The target is the transposase-like Mu C-terminal domain-containing protein from Methanomicrobia.

Target sequence: MLPSILKHRKFIKNYEVKRFRVAGDSSEIVIAVEFVDGSMLYARDYTFGKERKYSYHWQKGDELLIRWDNAPHWKQLQTYPHHKHISSEKNIQESKEHNLDAIMNFIVKKLGKRTH

Starting design, a minibinder: SYMLELYRMFLNNLKNDPEVSPEEYEKYKRFVEAAEAGDESEDFSSLSPEAQKKFRAFAAVVRRMFGLSQ

Predicted structure:
Amino acid sequence: MLPSILKHRKFIKNYEVKRFRVAGDSSEIVIAVEFVDGSMLYARDYTFGKERKYSYHWQKGDELLIRWDNAPHWKQLQTYPHHKHISSEKNIQESKEHNLDAIMNFIVKKLGKRTH
Amino acid sequence: SYMLELYRMFLNNLKNDPEVSPEEYEKYKRFVEAAEAGDESEDFSSLSPEAQKKFRAFAAVVRRMFGLSQ
Repeated sequence: MLPSILKHRKFIKNYEVKRFRVAGDSSEIVIAVEFVDGSMLYARDYTFGKERKYSYHWQKGDELLIRWDNAPHWKQLQTYPHHKHISSEKNIQESKEHNLDAIMNFIVKKLGKRTH
Repeated sequence: SYMLELYRMFLNNLKNDPEVSPEEYEKYKRFVEAAEAGDESEDFSSLSPEAQKKFRAFAAVVRRMFGLSQ
């Protein structure tokens, strides 16, 4: 089921599947989502056998808002390897959002608070 | 509906896929348009076996990306 797109349709202006590849036990998908405020989410999600790697980049114009990823760099975080970069690459925080559904819910909640 | 949105996403993917011929794209587009209109004369099983396999792989990846456990 695609609950995030259907549930949040009023916040989504458009989306595009930029890339989809499957080879053996590996897959790659890239989806771009344009929100009604003009911000963009570039959701990149990879599998390599049992391993999953993702990078979700939320931006407005050229400005990074948040990037969610699971690169294994910050072992001290309780959500390791999951983390997010807020407003800059240097500002690293724990992330409870680990997939497109959770990340879309987070973004829409932020948009609802800021569109008044 | 959920399945219709999944078909629309797949059509969007095929539009950007350089390995998909214009003929294959148009076959799928007609299927999606028929599904949108409630016209059952176009059936998923009439698509090539390769197209059906590609759709199933796409659906599995999208399901996982949205955190669906199936």

The structures and the binding outcomes below are all computational estimates drawn from predicted interfaces, and none has been measured.

### Trial 1: M9F + N13L

The parent here is the starting design. Both substitutions fall on the binder's helix 1. Met9 packs against the target's Leu2, Ile5 and Tyr15, while Asn13 lies against Val17 and Phe20. Together the two changes are predicted to diminish binding. The model does not settle on a reliable placement for the variant, so its new contacts cannot be read. One plausible factor is that rigid, aromatic Phe9 fits less easily than flexible methionine among those three residues. The parent is unchanged.

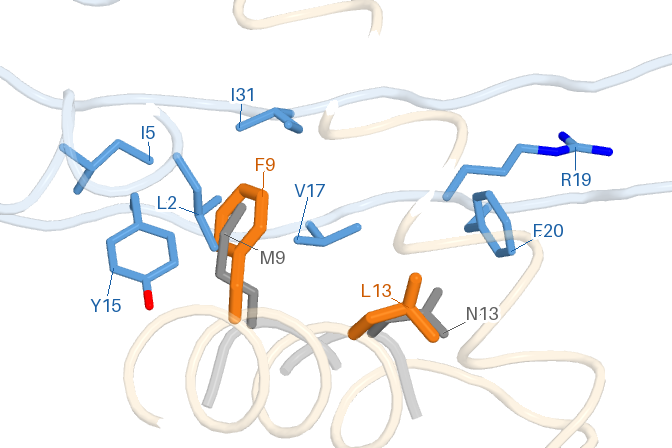
Close-up of M9F + N13L, with the old side chains in gray, the new ones in orange and target residues including Leu2, Ile5, Tyr15, Val17 and Phe20 in blue. Here and below, any dashes link polar atoms that lie close in one sampled model; the text follows the consensus of the predictions, so the two can differ.

### Trial 2: V62K + F66Y

These positions are on helix 3 of the binder. Val62 packs on the target's Leu2, and Phe66 reaches Leu2, Ser4, Ile5, Leu100 and Asp101. Predicted affinity is far lower with the pair in place, and the parent stands. The variant's interface is not resolved with confidence. Lysine probably suits the neighborhood of Leu2 poorly, since it sets a charge where a nonpolar side chain had been.

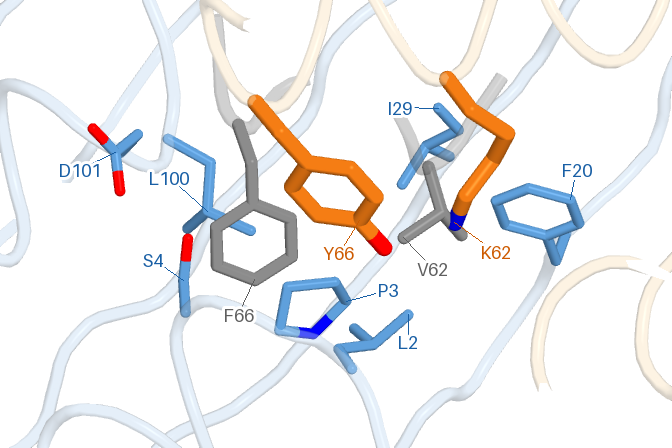
Close-up of V62K + F66Y beside target residues Leu2, Ser4, Phe20, Ile29, Leu100 and Asp101.

### Trial 3: A57N + G67S

Two small helix 3 residues change. Ala57 only grazes the target's Phe20 and Val22, and Gly67 comes lightly against Asn99. The variant ranks lower than the parent in predicted binding, by a plain margin, and is set aside. Its pose is too uncertain to show what Asn57 or Ser67 would touch. With such slight contacts at the outset, the interface offers no clear explanation.

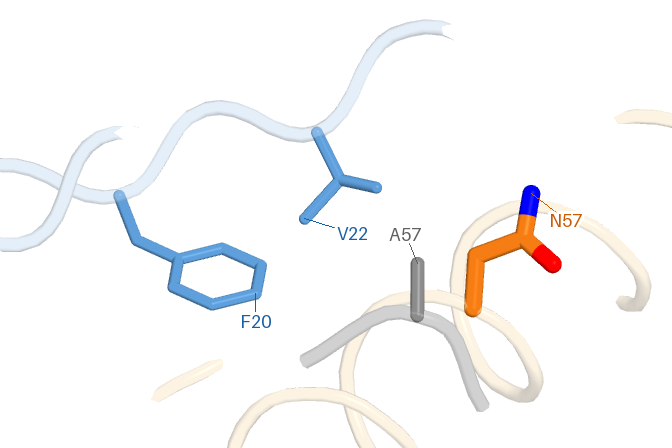
Close-up of A57N near target residues Phe20 and Val22.

### Trial 4: N13K + R64M

Asn13, on helix 1, packs on the target's Val17 and Phe20. Arg64, on helix 3, hydrogen-bonds to Ser27. Substituting both is predicted to weaken binding greatly, so neither is kept. No trustworthy contacts emerge for Lys13 or Met64. Methionine cannot replace arginine's hydrogen bond to Ser27, which may account for part of the loss.

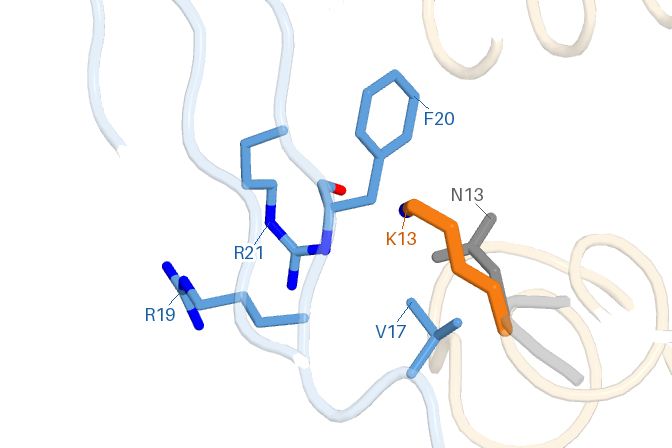
Close-up of N13K, with the variant laid onto the parent's pose, near target residues Val17, Arg19, Phe20 and Arg21.

### Trial 5: M9G + A57L + L68N

Met9 again gives up its packing on the target's Leu2, Ile5 and Tyr15, this time to glycine. Ala57 lightly touches Phe20 and Val22, and Leu68, in the loop after helix 3, packs on Met1. The triple variant falls far below the parent in predicted affinity. Its placement on the target is unclear. Glycine has no side chain with which to cover the nonpolar surface that Met9 covers, a likely contributor, though the three effects cannot be separated. The parent remains in place.

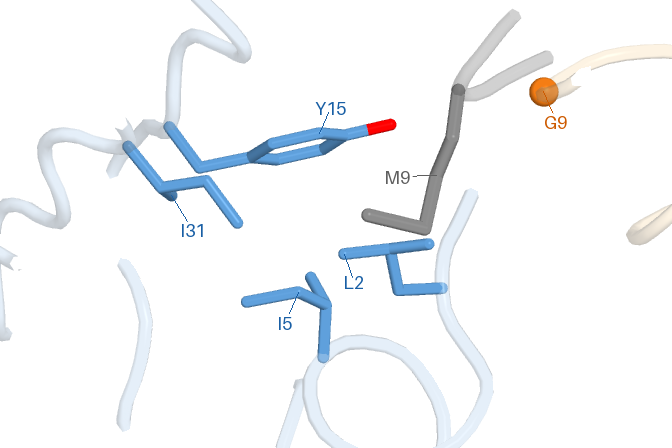
Close-up of M9G near target residues Leu2, Ile5, Tyr15 and Ile31.

### Trial 6: R8A + F58M + R64N

Arg8, on helix 1, sits close to the target's Arg9, a meeting of like charges. On helix 3, Phe58 packs on Val17 and Phe20, and Arg64 hydrogen-bonds to Ser27. A large drop in predicted binding follows, and the parent is retained. The modelled complex is not dependable enough to list new contacts. Methionine keeps position 58 nonpolar but loses the aromatic ring that lies against Phe20, which may matter here.

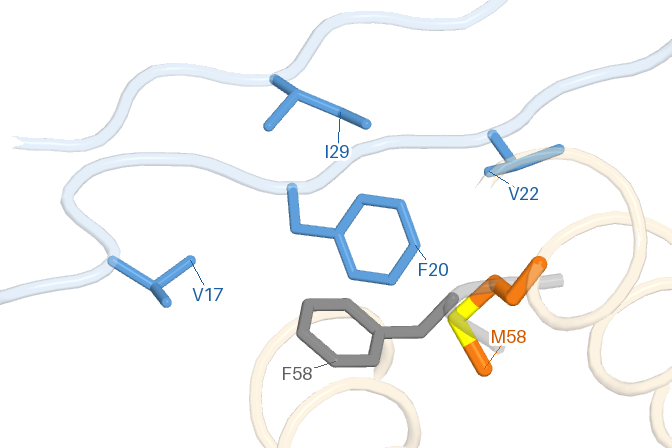
Close-up of F58M near target residues Val17, Phe20, Val22 and Ile29.

### Trial 7: E5K + F58Y + F66W

Glu5, on helix 1, packs on the target's Leu2, Ile5 and Leu6, forms a salt bridge with Arg9 and hydrogen-bonds to Tyr15. Phe58 packs on Val17 and Phe20; Phe66 covers Leu2, Ser4, Ile5, Leu100 and Asp101. The combination ranks much lower in predicted affinity, leaving the parent as it was. The new side chains have no well-defined partners. The clearest likely cost is at position 5, where lysine turns an attraction to Arg9 into a repulsion.

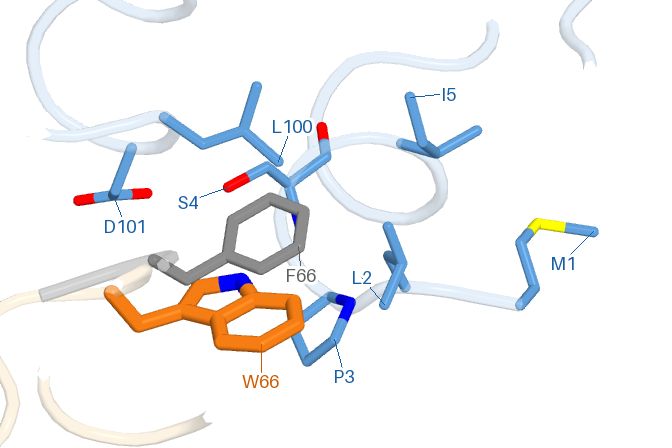
Close-up of F66W near target residues Leu2, Ser4, Ile5, Leu100 and Asp101.

### Trial 8: R8F + R64Y

Arg8 faces the like-charged Arg9 of the target, and Arg64 hydrogen-bonds to Ser27. Replacing both with aromatic residues is predicted to diminish binding severely, and the design reverts to the parent. The prediction gives no firm interface for Phe8 or Tyr64. Removing a like-charge pair might be expected to help, so the contacts at position 8 do not explain the result; losing Arg64's hydrogen bond is one possible factor.

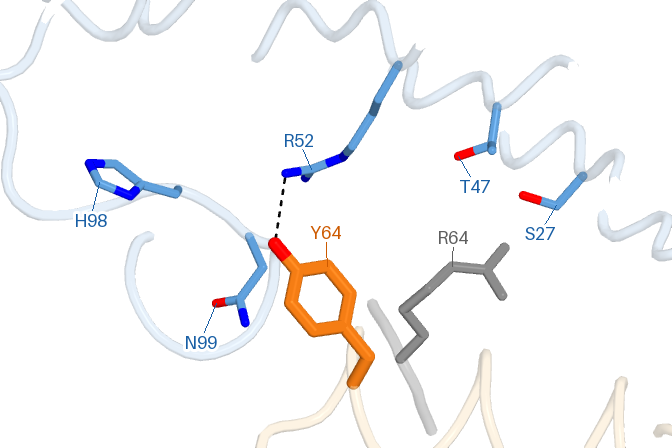
Close-up of R64Y near target residues Ser27, Thr47, Arg52, His98 and Asn99.

### Trial 9: Y2E + A57D

Tyr2, near the start of helix 1, packs on the target's Met1 and Leu2 and hydrogen-bonds to the backbone of Met1. Ala57, on helix 3, only brushes Phe20 and Val22. This pair is predicted to boost binding, and both substitutions carry forward into a new parent. Glu2 keeps the hydrogen bond and the packing on Met1 but leaves Leu2, Asp57 touches its neighbors as lightly as alanine did, and Phe66 loses Ser4. No contact is gained, so the contacts do not explain the improvement.

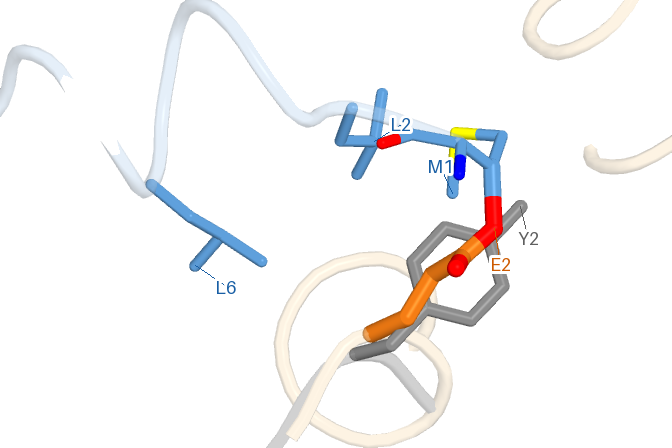
Close-up of Y2E near target residues Met1, Leu2 and Leu6.

### Trial 10: E2R + F58L + F66K

In the parent, Glu2 packs on the target's Met1 and hydrogen-bonds to its backbone. Phe58 packs on Val17 and Phe20, while Phe66 contacts Leu2, Ile5, Leu100 and Asp101. Predicted affinity is far lower for the triple variant, so the parent stays. Its interface cannot be read reliably. Lys66 probably costs the most obvious packing, because it puts a charged chain where an aromatic ring meets Leu2, Ile5 and Leu100.

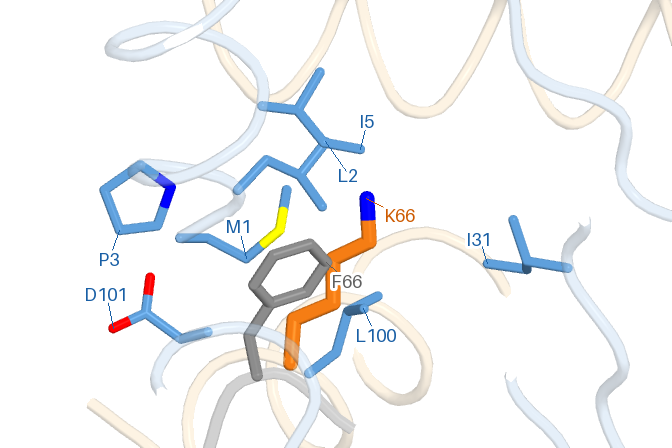
Close-up of F66K, with the variant laid onto the parent's pose, near target residues Leu2, Ile5, Leu100 and Asp101.

### Trial 11: L6Y + R63I

Leu6, on helix 1, packs on the target's Leu2; Arg63, on helix 3, makes a slight contact with Met1. With both replaced, the design ranks far lower in predicted binding and is not adopted. Where the new residues settle is uncertain. Tyrosine is larger and more polar than leucine, which may suit the small nonpolar contact with Leu2 less well.

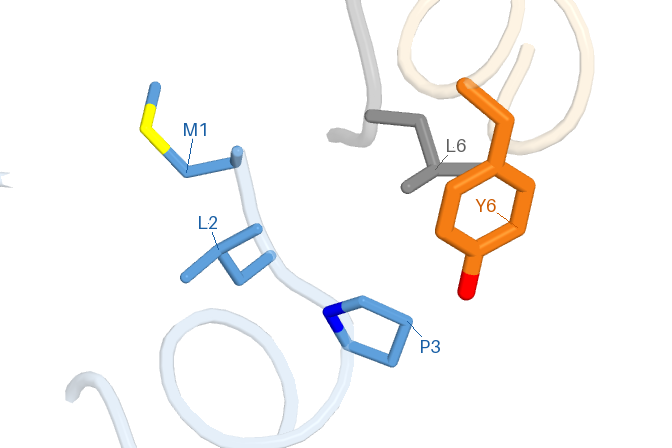
Close-up of L6Y near target residues Met1, Leu2 and Pro3.

### Trial 12: E2V + M9L

Both changes lie on helix 1. Glu2 packs on the target's Met1 and hydrogen-bonds to its backbone; Met9 packs on Leu2, Ile5 and Tyr15. The model expects much weaker binding, and the parent is kept. No secure set of new contacts is available. Valine's side chain cannot form the hydrogen bond that Glu2 makes, which is a likely part of the loss.

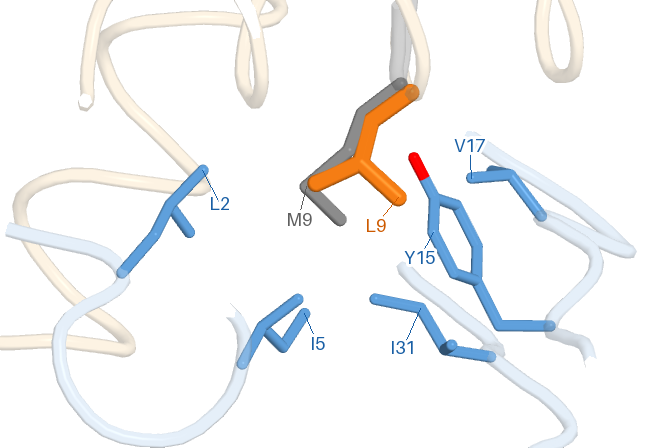
Close-up of M9L, with the variant laid onto the parent's pose, near target residues Leu2, Ile5, Tyr15, Val17 and Ile31.

### Trial 13: F66L + G67P

Phe66 packs on the target's Leu2, Ile5, Leu100 and Asp101, and its neighbor Gly67 lightly meets Asn99. The double variant is predicted to bind less well, a plain rather than large decline, and is dropped. Leu66 holds Leu2, Leu100 and Asp101 but loses Ile5. Pro67 grazes Pro3, Asn99 and Asp101, and the binder's Met65 gives up Ile31 and Ala43. Leucine, smaller and without a ring, probably fills this site less fully.

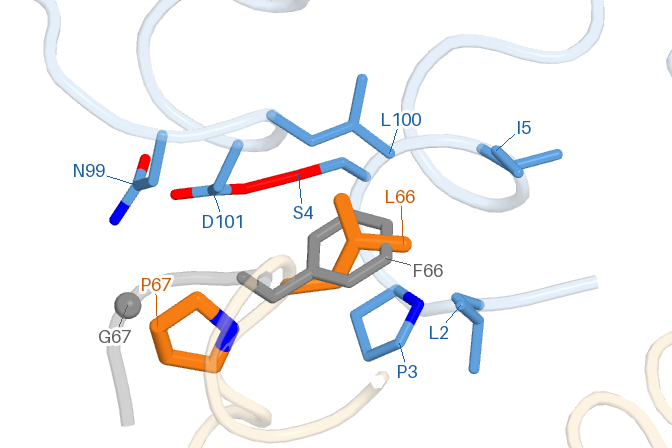
Close-up of F66L + G67P near target residues Leu2, Ile5, Asn99, Leu100 and Asp101.

### Trial 14: L6F + R8D + V61T

Leu6 packs on the target's Leu2, Arg8 lightly touches Tyr15, and Val61, on helix 3, packs on Phe20 and Ile29. Changing all three sends predicted affinity sharply down; the parent is unaffected. The variant lacks a clear binding arrangement. Threonine is about valine's size but polar, so it may be less at ease against Phe20 and Ile29.

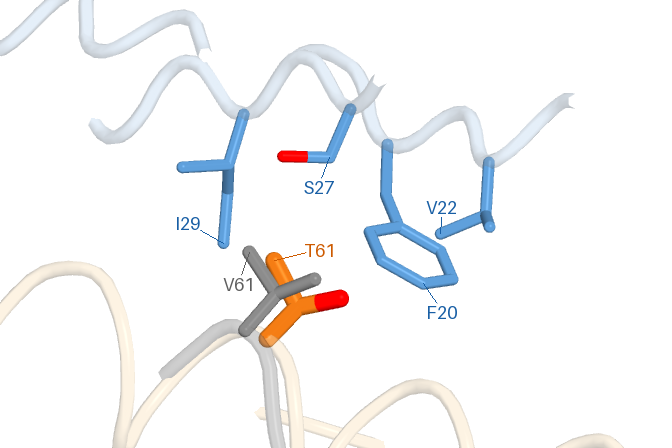
Close-up of V61T, with the variant laid onto the parent's pose, near target residues Phe20, Val22, Ser27 and Ile29.

### Trial 15: N12S + N13Y + K54R

On helix 1, Asn12 packs on the target's Tyr15, Glu16 and Val17 and hydrogen-bonds to the backbone of Val17, while Asn13 packs on Val17 and Phe20. Lys54, on helix 3, barely meets Phe20. The trio ranks higher in predicted binding and becomes the new parent. Ser12 keeps the hydrogen bond and packs on Val17 alone; Tyr13 and Arg54 hold the earlier contacts. Elsewhere Glu5 packs on Tyr15, Met9 on Val17 and Phe66 on Ser4. Tyrosine's ring may suit Phe20 better than asparagine does, but the gain belongs to the set.

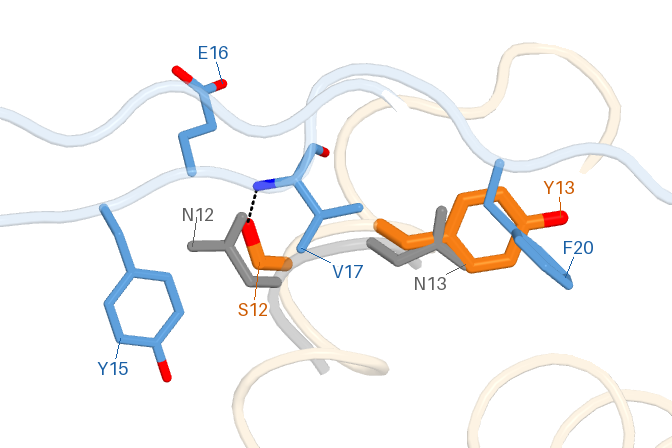
Close-up of N12S + N13Y near target residues Tyr15, Glu16, Val17 and Phe20.

### Trial 16: V62I + G67R + L68A

Val62 packs on the target's Leu2, Gly67 lightly touches Asn99, and Leu68 packs on Met1. Predicted affinity is higher with these three substitutions, and all are carried forward. Ile62 reaches Ile29 as well as Leu2, and Arg67 brushes Met1 and Asn99. Ala68 leaves Met1, packs on Arg52 and makes a backbone hydrogen bond to Asn99. The binder's Met65 gains Tyr56, and Gln70 gains hydrogen bonds to Lys50 and Arg52, though Phe66 loses Ser4. Isoleucine's extra bulk likely helps it span two nonpolar residues.

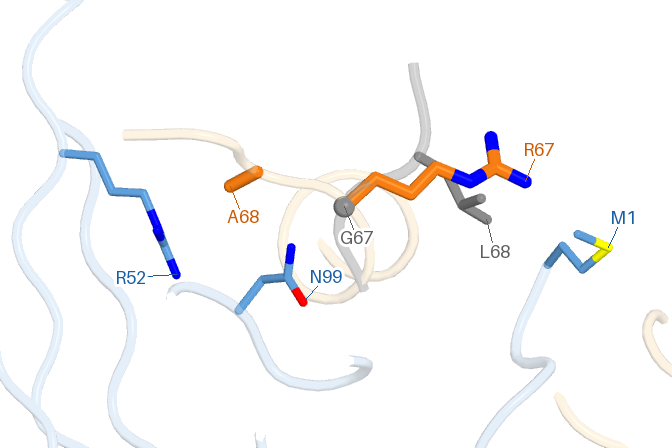
Close-up of G67R + L68A, with the old binder laid onto the new pose, near target residues Met1, Arg52 and Asn99.

### Trial 17: Y13A + Y28F

Tyr13 packs on the target's Val17 and Phe20. Tyr28, on helix 2, has no steady contact with the target. Making both substitutions is predicted to improve binding, and the result replaces the parent. Ala13 still packs on Val17 but no longer on Phe20, Glu5 loses Ile5, and Phe28 remains away from the interface. The contacts shrink slightly, so they do not account for the gain.

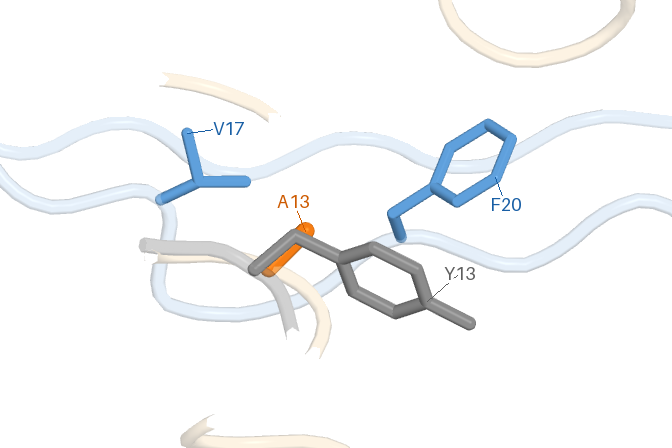
Close-up of Y13A near target residues Val17 and Phe20.

### Trial 18: V61F + R64N

Val61 packs on the target's Phe20 and Ile29, and Arg64 now only lightly touches Ser27 and Thr47. The variant is predicted to bind far less well, and the parent holds. Phe61 adds Ser27 to its contacts, but Asn64 has no steady partner. Nearby, the binder's Phe58 loses Val17, Ile62 loses Ile29 and Met65 loses Ile31. The larger ring at position 61 may crowd these neighbors, although R64N could share the blame.

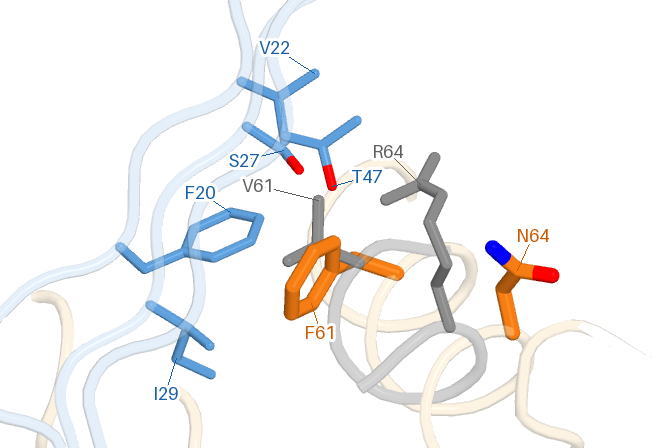
Close-up of V61F + R64N near target residues Phe20, Ser27, Ile29 and Thr47.

### Trial 19: A13F + R54I + A68N

Ala13 packs on the target's Val17, Arg54 grazes Phe20, and Ala68 packs on Arg52 with a backbone hydrogen bond to Asn99. A steep fall in predicted affinity follows, and none of the three is kept. Phe13 regains Phe20 and Ile54 touches it lightly, but Asn68 retains only a faint contact with Asn99. Asn16 gains packing on Glu16, while Glu2 loses Leu6, Ser12 loses Val17 and Met65 loses Ala43. The lost contacts around Arg52 and Asn99 may outweigh what Phe13 adds.

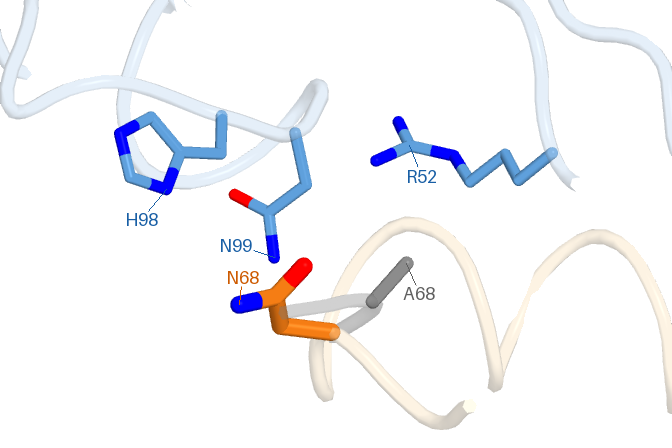
Close-up of A68N near target residues Arg52, His98 and Asn99.

### The final design

The best design is the one formed in trial 17, and its predicted affinity is far higher than that of the starting design. It carries Y2E, N12S, N13A, Y28F, K54R, A57D, V62I, G67R and L68A.

Final design: SEMLELYRMFLSALKNDPEVSPEEYEKFKRFVEAAEAGDESEDFSSLSPEAQKRFRDFAAVIRRMFRASQ

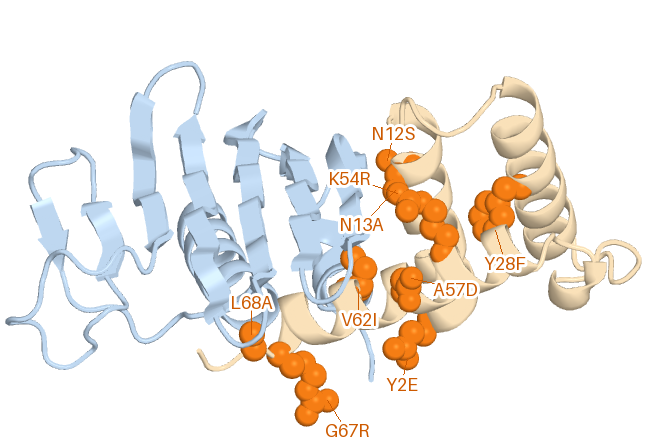
The whole final complex, with the target in pale blue, the binder in pale orange and the side chains that differ from the start as orange spheres.

### What this target wants from a binder

Every trial combines substitutions, so these lessons are tendencies in the predictions, not proven effects of single residues.

The predictions favor a nonpolar strip on helix 3. Phe58 and Val61 meet the target's Phe20, Ile62 and Met65 meet Ile29, and Phe66 covers Ile5 and Leu100. Phe58 and Phe66 look best left as phenylalanine, since every set that replaces either one ranks lower. Position 61 seems to want a side chain of valine's size and nonpolar character, as the sets with threonine and phenylalanine both fall. Isoleucine is favored at 62, within a successful set.

On helix 1, the predictions favor Met9 against Ile5, Tyr15 and Val17, and an acidic Glu5 paired with Arg9. Ser12 and Asn16 supply hydrogen bonds to the backbone of Val17. Position 13 is less settled: tyrosine and then alanine appear in improved sets, while leucine, lysine and phenylalanine appear in poorer ones. At position 2, glutamate fares better than arginine or valine in the combinations tried.

Near the binder's end, Ala68 fits beside Arg52 and Asn99, whereas both sets with asparagine there rank lower. Arg64 also appears worth keeping, even though its contact is slight in the later models.

The main thing to avoid is a lysine in the nonpolar strip or opposite Arg9. Positive charge is not excluded everywhere, since Arg54 and Arg67 both belong to improved sets at the edge of the interface. Contact gains alone are a poor guide: Ala13 touches less than Tyr13, yet arrives in a design predicted to bind better.